The target was an Fe/B12 periplasmic-binding domain-containing protein.

Target sequence: MSRSHHPLKAILTKTLAALVLPLATLSPAQAAEHTVDTAFGPVTIEGQPKRVVTLYEGALDATLAVDANAVGAVITRGGTDVADYIKSEAGDIRIVGTPGETNIEAVVAARPDLILTSSRTSKEQYELLSRVAPVVVSNVPLFEPDSWIRETRLYASALGREEAGESVIARVQNRIAEVADLVDEKIPADQRDATLVRWMPQGPLVMAEGLFSASILQAVGFEVTDNDLVKEGRPHSEPLSLENLSSMDQTWIFLATLNEDGQKALDSARKSPAFARLEAVEAGRVASVSGQLWTSASGPLAVLAILDDIETAVRDMNP

Starting minibinder sequence: MIYNAKHLSEEQVREILKESGYEDIKVLSSYRKSDLTYYIFEDKDGDKFIMDSYDVLNFWGPRK

Here is the predicted structure of the unmutated complex.
Amino acid sequence: MSRSHHPLKAILTKTLAALVLPLATLSPAQAAEHTVDTAFGPVTIEGQPKRVVTLYEGALDATLAVDANAVGAVITRGGTDVADYIKSEAGDIRIVGTPGETNIEAVVAARPDLILTSSRTSKEQYELLSRVAPVVVSNVPLFEPDSWIRETRLYASALGREEAGESVIARVQNRIAEVADLVDEKIPADQRDATLVRWMPQGPLVMAEGLFSASILQAVGFEVTDNDLVKEGRPHSEPLSLENLSSMDQTWIFLATLNEDGQKALDSARKSPAFARLEAVEAGRVASVSGQLWTSASGPLAVLAILDDIETAVRDMNP
Amino acid sequence: MIYNAKHLSEEQVREILKESGYEDIKVLSSYRKSDLTYYIFEDKDGDKFIMDSYDVLNFWGPRK
Repeated sequence: MSRSHHPLKAILTKTLAALVLPLATLSPAQAAEHTVDTAFGPVTIEGQPKRVVTLYEGALDATLAVDANAVGAVITRGGTDVADYIKSEAGDIRIVGTPGETNIEAVVAARPDLILTSSRTSKEQYELLSRVAPVVVSNVPLFEPDSWIRETRLYASALGREEAGESVIARVQNRIAEVADLVDEKIPADQRDATLVRWMPQGPLVMAEGLFSASILQAVGFEVTDNDLVKEGRPHSEPLSLENLSSMDQTWIFLATLNEDGQKALDSARKSPAFARLEAVEAGRVASVSGQLWTSASGPLAVLAILDDIETAVRDMNP
Repeated sequence: MIYNAKHLSEEQVREILKESGYEDIKVLSSYRKSDLTYYIFEDKDGDKFIMDSYDVLNFWGPRK
């Protein structure tokens, strides 16, 4: 009588087969393709890119913020290297151009497997760069309060690092809330009016209210104004003369320089009675800041650096 | 068209102005300094102003 082994063997066989199937469906992230919606349509990207060229400061910032390998970057406006605020994170990065001018030979030499660039990249530039590696041209509008969030999500998606992207956004938003609480505690509501000024060799420029750093000031509770000096669609005012410096005055002045030439011009102007008479100067509410960061940068690390500058200014102010 | 903030010709800037709806802004002259070109403009009110090529692209460049 054959009674000894069919039921027990069937049970063991079913148990072993069930354990194999879940493991066979797991693919390494490096092998997976994904598609990113860009300004020039969908771009297919394999896995997590290993060698990223960034042709826009906001792309460099987001790439470093999610701990991806940025191998190429452009210099900052008015500088000779990446911006100071990001140098330690950028490390030994290759310079592959300037704002708006890409050195294609340097891009090729960096051996990228992904190129990240701004929404202002032309179709012709996109097509040229696409011969080297997949290119993500941002489809995010510039100069909106949430542009840095949307850019970070786009670039993190391209990098296959979406979770890290959301984590850094959350960290930055928590930091905004902390600095906003400090501003609310330390500064009376009627003393939060501010201008953002970039001092150039030809004189001070009052900056537009819609700039990236102006949006961060507004997010923490400052009332940023251009004193009606900036026409629609312009980045800043015309240079003010010494006799018209009062036109940039408010309770607070966030005062930026891009480089040594701007700083020399500012140092000279600081000796004038016109500068000394500014209400913000008399009150000790002029915060000296980097123009590389405040007038040219974008991205989550830039937000954190701007927030540190704001916190320092608020804690150092005269009561 | 290839836009390069360092090397935008005055003709390219006029095309950008037209495409972005600022065709009543005139390009008067330009000069180079460091890695950028600076443009002297005149608006419809007769006011002269200066922007560098980086700002021309960022504020007026194509949005597609």

All structures and binding outcomes described here were computed, and none was measured in an experiment.

The first design carried D52E, in the binder's third strand, where D52 formed a salt bridge with target R77. It ranked far lower in silico than the starting sequence, which remained the current lead. The model could no longer place the binder reliably. Glutamate keeps the charge but is one methylene longer, so the pairing with R77 may depend on exact reach.

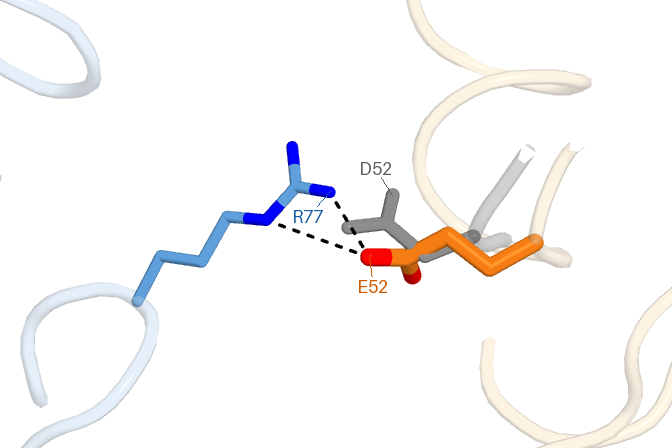
D52E beside target R77, with the old side chain in gray, the new one in orange and target residues in blue. The close-ups each come from a single predicted structure, whose polar contacts are dashed; the discussion ignores those that don't recur across predictions.

Near the binder's N-terminus, I2D replaced a loop isoleucine that rested against target E124. The predicted ranking was essentially unchanged, and the substitution was not kept. D2 made no lasting contact with the target, suggesting that the original one contributed little.

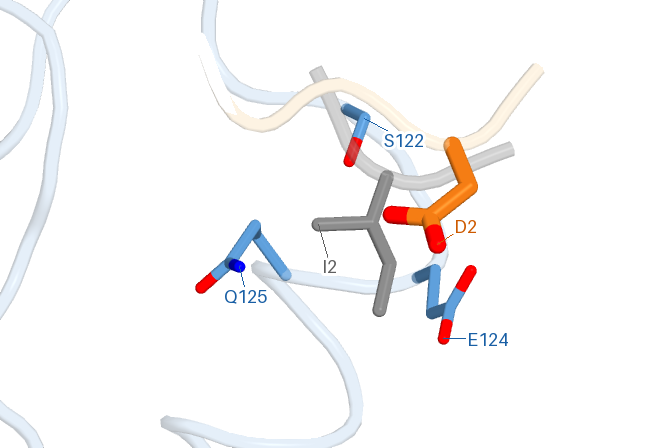
I2D with target S122, E124 and Q125.

Y22E/R63M altered two binder loops. Y22 only grazed target E232 and G233, while R63 lay against target R120 despite their shared positive charge. The pair heavily underperformed the current lead in silico, with no dependable binding mode. Removing a like-charge contact might look helpful, but any benefit was not evident here, and neither substitution could be blamed individually.

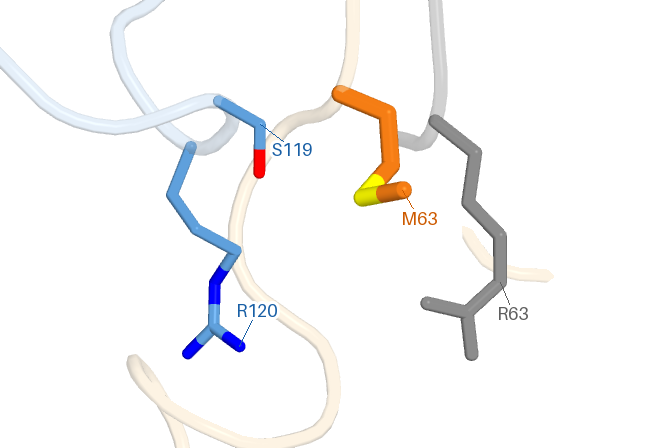
R63M with target S119 and R120.

I50L changed a third-strand residue whose backbone hydrogen-bonded to target E238. By the model, this design was about as likely to bind as the current lead, which stayed in place. L50 only brushed target Q202, H236 and E238. Binder Y31 gained a hydrogen bond to Q202, while binder L57 lost its backbone bond to target R120, so gains and losses may have cancelled.

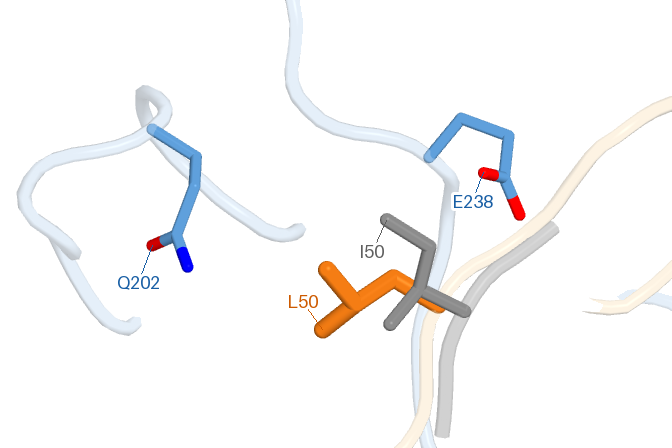
I50L with target Q202 and E238.

Y22F removed the hydroxyl from the binder tyrosine at the fringe of target E232 and G233. It was computed to be neutral and was not carried forward. F22 had no persistent target contact, and the hydroxyl appeared dispensable.

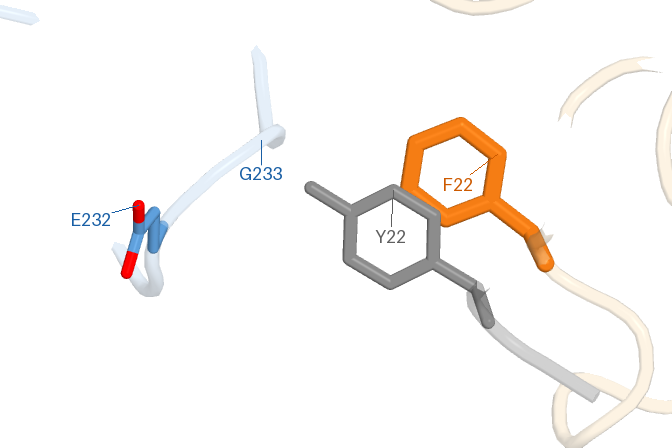
Y22F with target E232 and G233.

In D45N/K64M, the binder's loop residue D45 had formed a salt bridge with target K231, and its terminal K64 had lightly touched target A39 and F40. The combination was computed to be strongly unfavorable, and no reliable complex emerged. Neutralizing the partner of K231 was a plausible cause, although the effect of K64M could not be separated from it.

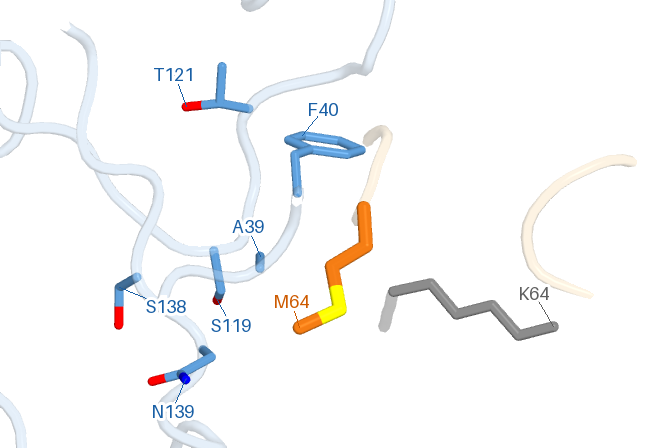
K64M with target A39, F40, S119, T121, S138 and N139.

D52N exchanged the binder aspartate paired with target R77 for an amide of similar size. This design ranked far below the current lead in silico, and its position on the target was uncertain. Together with D52E, it suggested that the site needs both a negative charge and a short side chain.

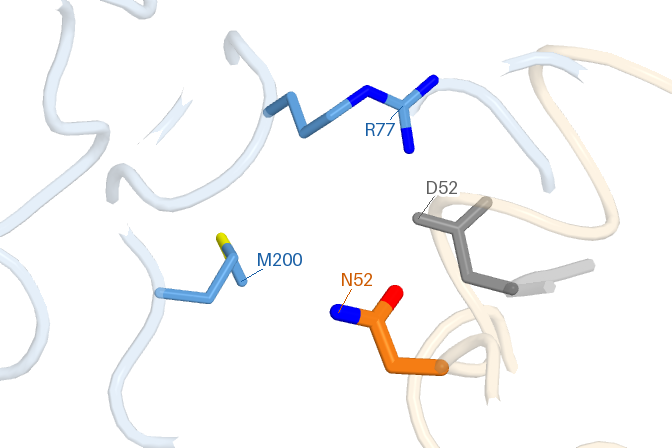
D52N with target R77 and M200.

I25W put a large aromatic residue in a binder loop, where isoleucine made only glancing contact with target R234. The model made it much less likely to bind and gave it no trustworthy placement. So faint an original contact did not explain this, though tryptophan may have crowded the binder's own fold or the nearby interface.

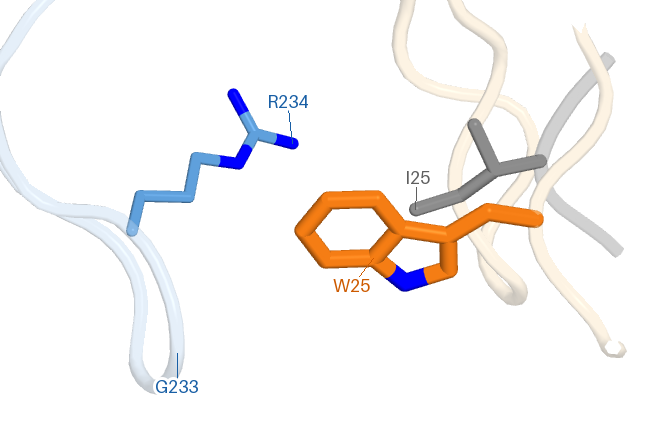
I25W with target G233 and R234.

A5V/L57F enlarged two binder side chains. A5, in the N-terminal loop, sat against target G100 and shared a backbone hydrogen bond with it, while L57, in the second helix, bonded through its backbone to target R120. The design underperformed the current lead in silico. V5 contacted target P99 and G100, and F57 contacted G100 and R120, but both original hydrogen bonds were gone. Binder Y3 gained backbone bonds to target G100 and E101, and binder Y38 met target Q202. Meanwhile, binder L36 lost contact with target R77, and binder N58 with target L142 and F143. The added bulk probably shifted the binder, though either substitution could have been responsible.

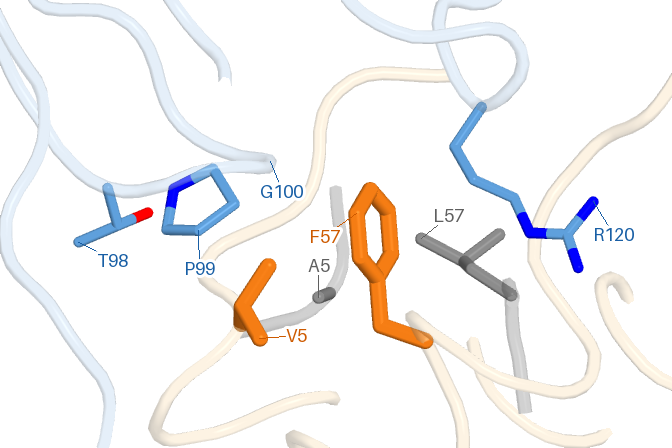
A5V/L57F with target T98, P99, G100 and R120.

K6F replaced a lysine in the binder's N-terminal loop that scarcely reached target E101. It outperformed the starting sequence in silico and became the current lead. F6 nestled against target I75, R77, T98 and P99. The ring likely supplied a broad nonpolar surface for a patch that the flexible, charged lysine had left unused.

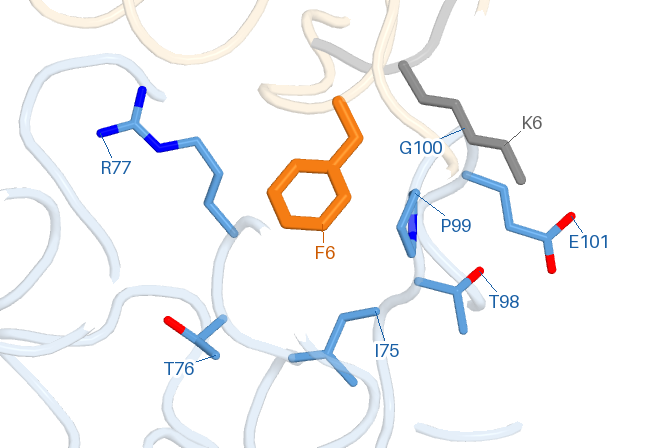
K6F with target I75, T76, R77, T98, P99, G100 and E101.

On the K6F background, N58D added a charge to the binder's second helix, where the N58 backbone hydrogen-bonded to target R120. The substitution was expected to hurt binding severely and was dropped. D58 lay against target F143, and the backbone bonds from both positions 57 and 58 to R120 disappeared. A carboxylate beside a hydrophobic ring may have been costly enough to displace this end of the helix.

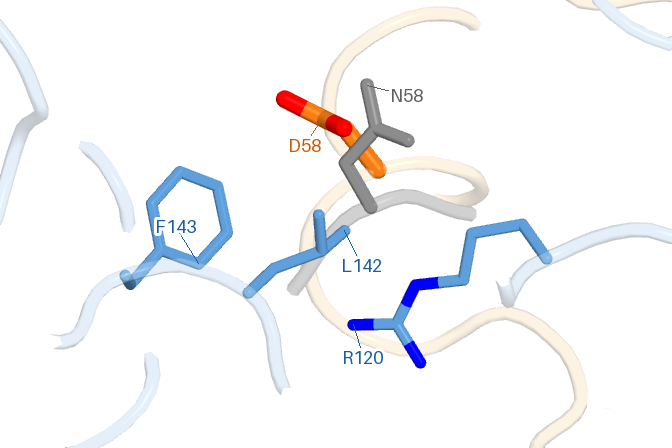
N58D with target R120, L142 and F143.

D43R reversed the charge of a binder residue in the second strand that formed salt bridges with target K231 and R234. Its predicted rank fell far below the current lead's. No convincing bound arrangement was found, probably because arginine replaced attraction to this basic loop with repulsion.

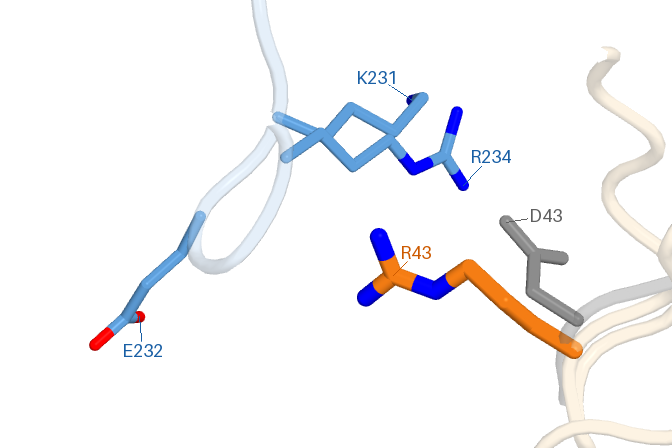
D43R with target K231, E232 and R234.

In the binder's third strand, M51Y replaced a methionine resting on target P235. The change was computed to be highly unfavorable, and the binder had no well-defined position. A wide, rigid ring may not fit a space that flexible methionine could adapt to.

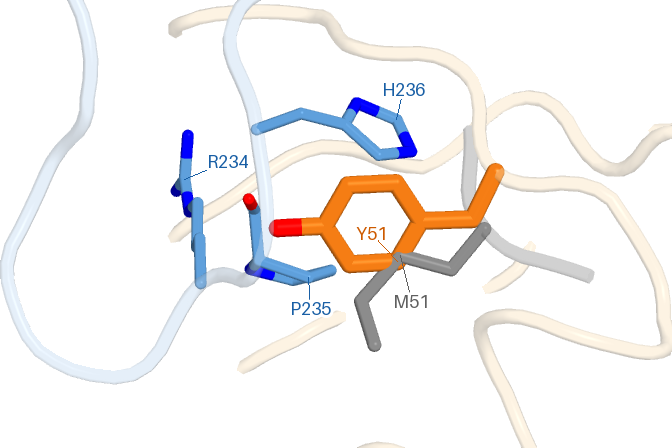
M51Y with target R234, P235 and H236.

F49D, on the same strand, swapped out a ring that lay against target R234 and E238. This design was far less likely to bind than the current lead, by the model. D49 formed a salt bridge with R234 and still touched E238. Binder K33, Y38 and I50 picked up contacts with target P201, M200 and P239, respectively. However, the I50 backbone bond to E238, the salt bridge from binder D45 to target K231 and the contact of binder I2 with target E124 were lost. The new ion pair apparently could not make up for losing the ring and placing an acid near E238.

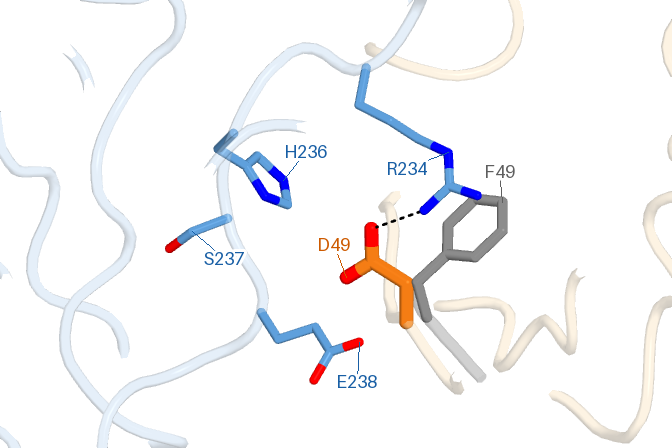
F49D with target R234, H236, S237 and E238.

K33Q/I50M combined substitutions in the binder's first and third strands. K33 had no regular target contact, and I50 bonded through its backbone to target E238. The pair ranked higher in silico and became the current lead. Q33 hydrogen-bonded to target Q202, which binder Y38 now also touched. M50 kept the E238 bond and reached target H236 and P239, plausibly because it is longer and more flexible than isoleucine or leucine. Neither substitution was tested alone, so the credit could not be divided.

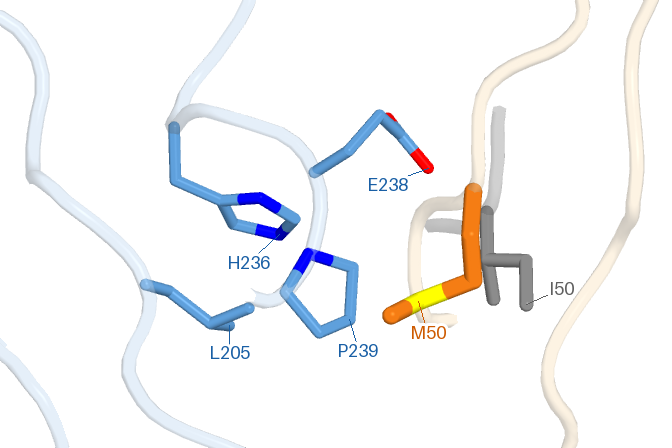
I50M with target L205, H236, E238 and P239.

The best design overall was K6F/K33Q/I50M, which ranked far above the starting sequence in silico and had a confidently predicted interface.

Final sequence: MIYNAFHLSEEQVREILKESGYEDIKVLSSYRQSDLTYYIFEDKDGDKFMMDSYDVLNFWGPRK

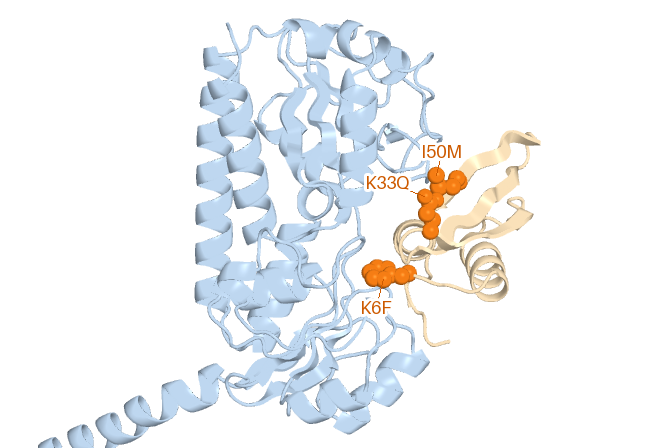
The final complex, with the target in pale blue, the binder in pale orange and the side chains that differ from the start as orange spheres.

Against this target, the predictions favored acidic binder residues facing its basic side chains: aspartate specifically at 52 for R77, and D43, probably supported by D45 and D47, for the loop bearing K231 and R234. They also favored nonpolar binder side chains, with F6 on the target's I75/T98/P99 patch, F49 against R234 and E238, and M51 on P235. Binder Q33 and M50 were favored as a pair, reaching target Q202, H236 and P239. Neutral N58 suited the binder helix whose backbone met target R120. That helix also held target R77, R198, F143 and L211 through D55 and F59, although these two positions were never varied.

The changes to avoid, by the model, were lengthening or neutralizing D52, making position 43 positive, putting an acid at 49 or 58, and introducing large rings at 25 or 51. Enlarging 5 and 57 together was also disfavored, as were Y22E/R63M and D45N/K64M.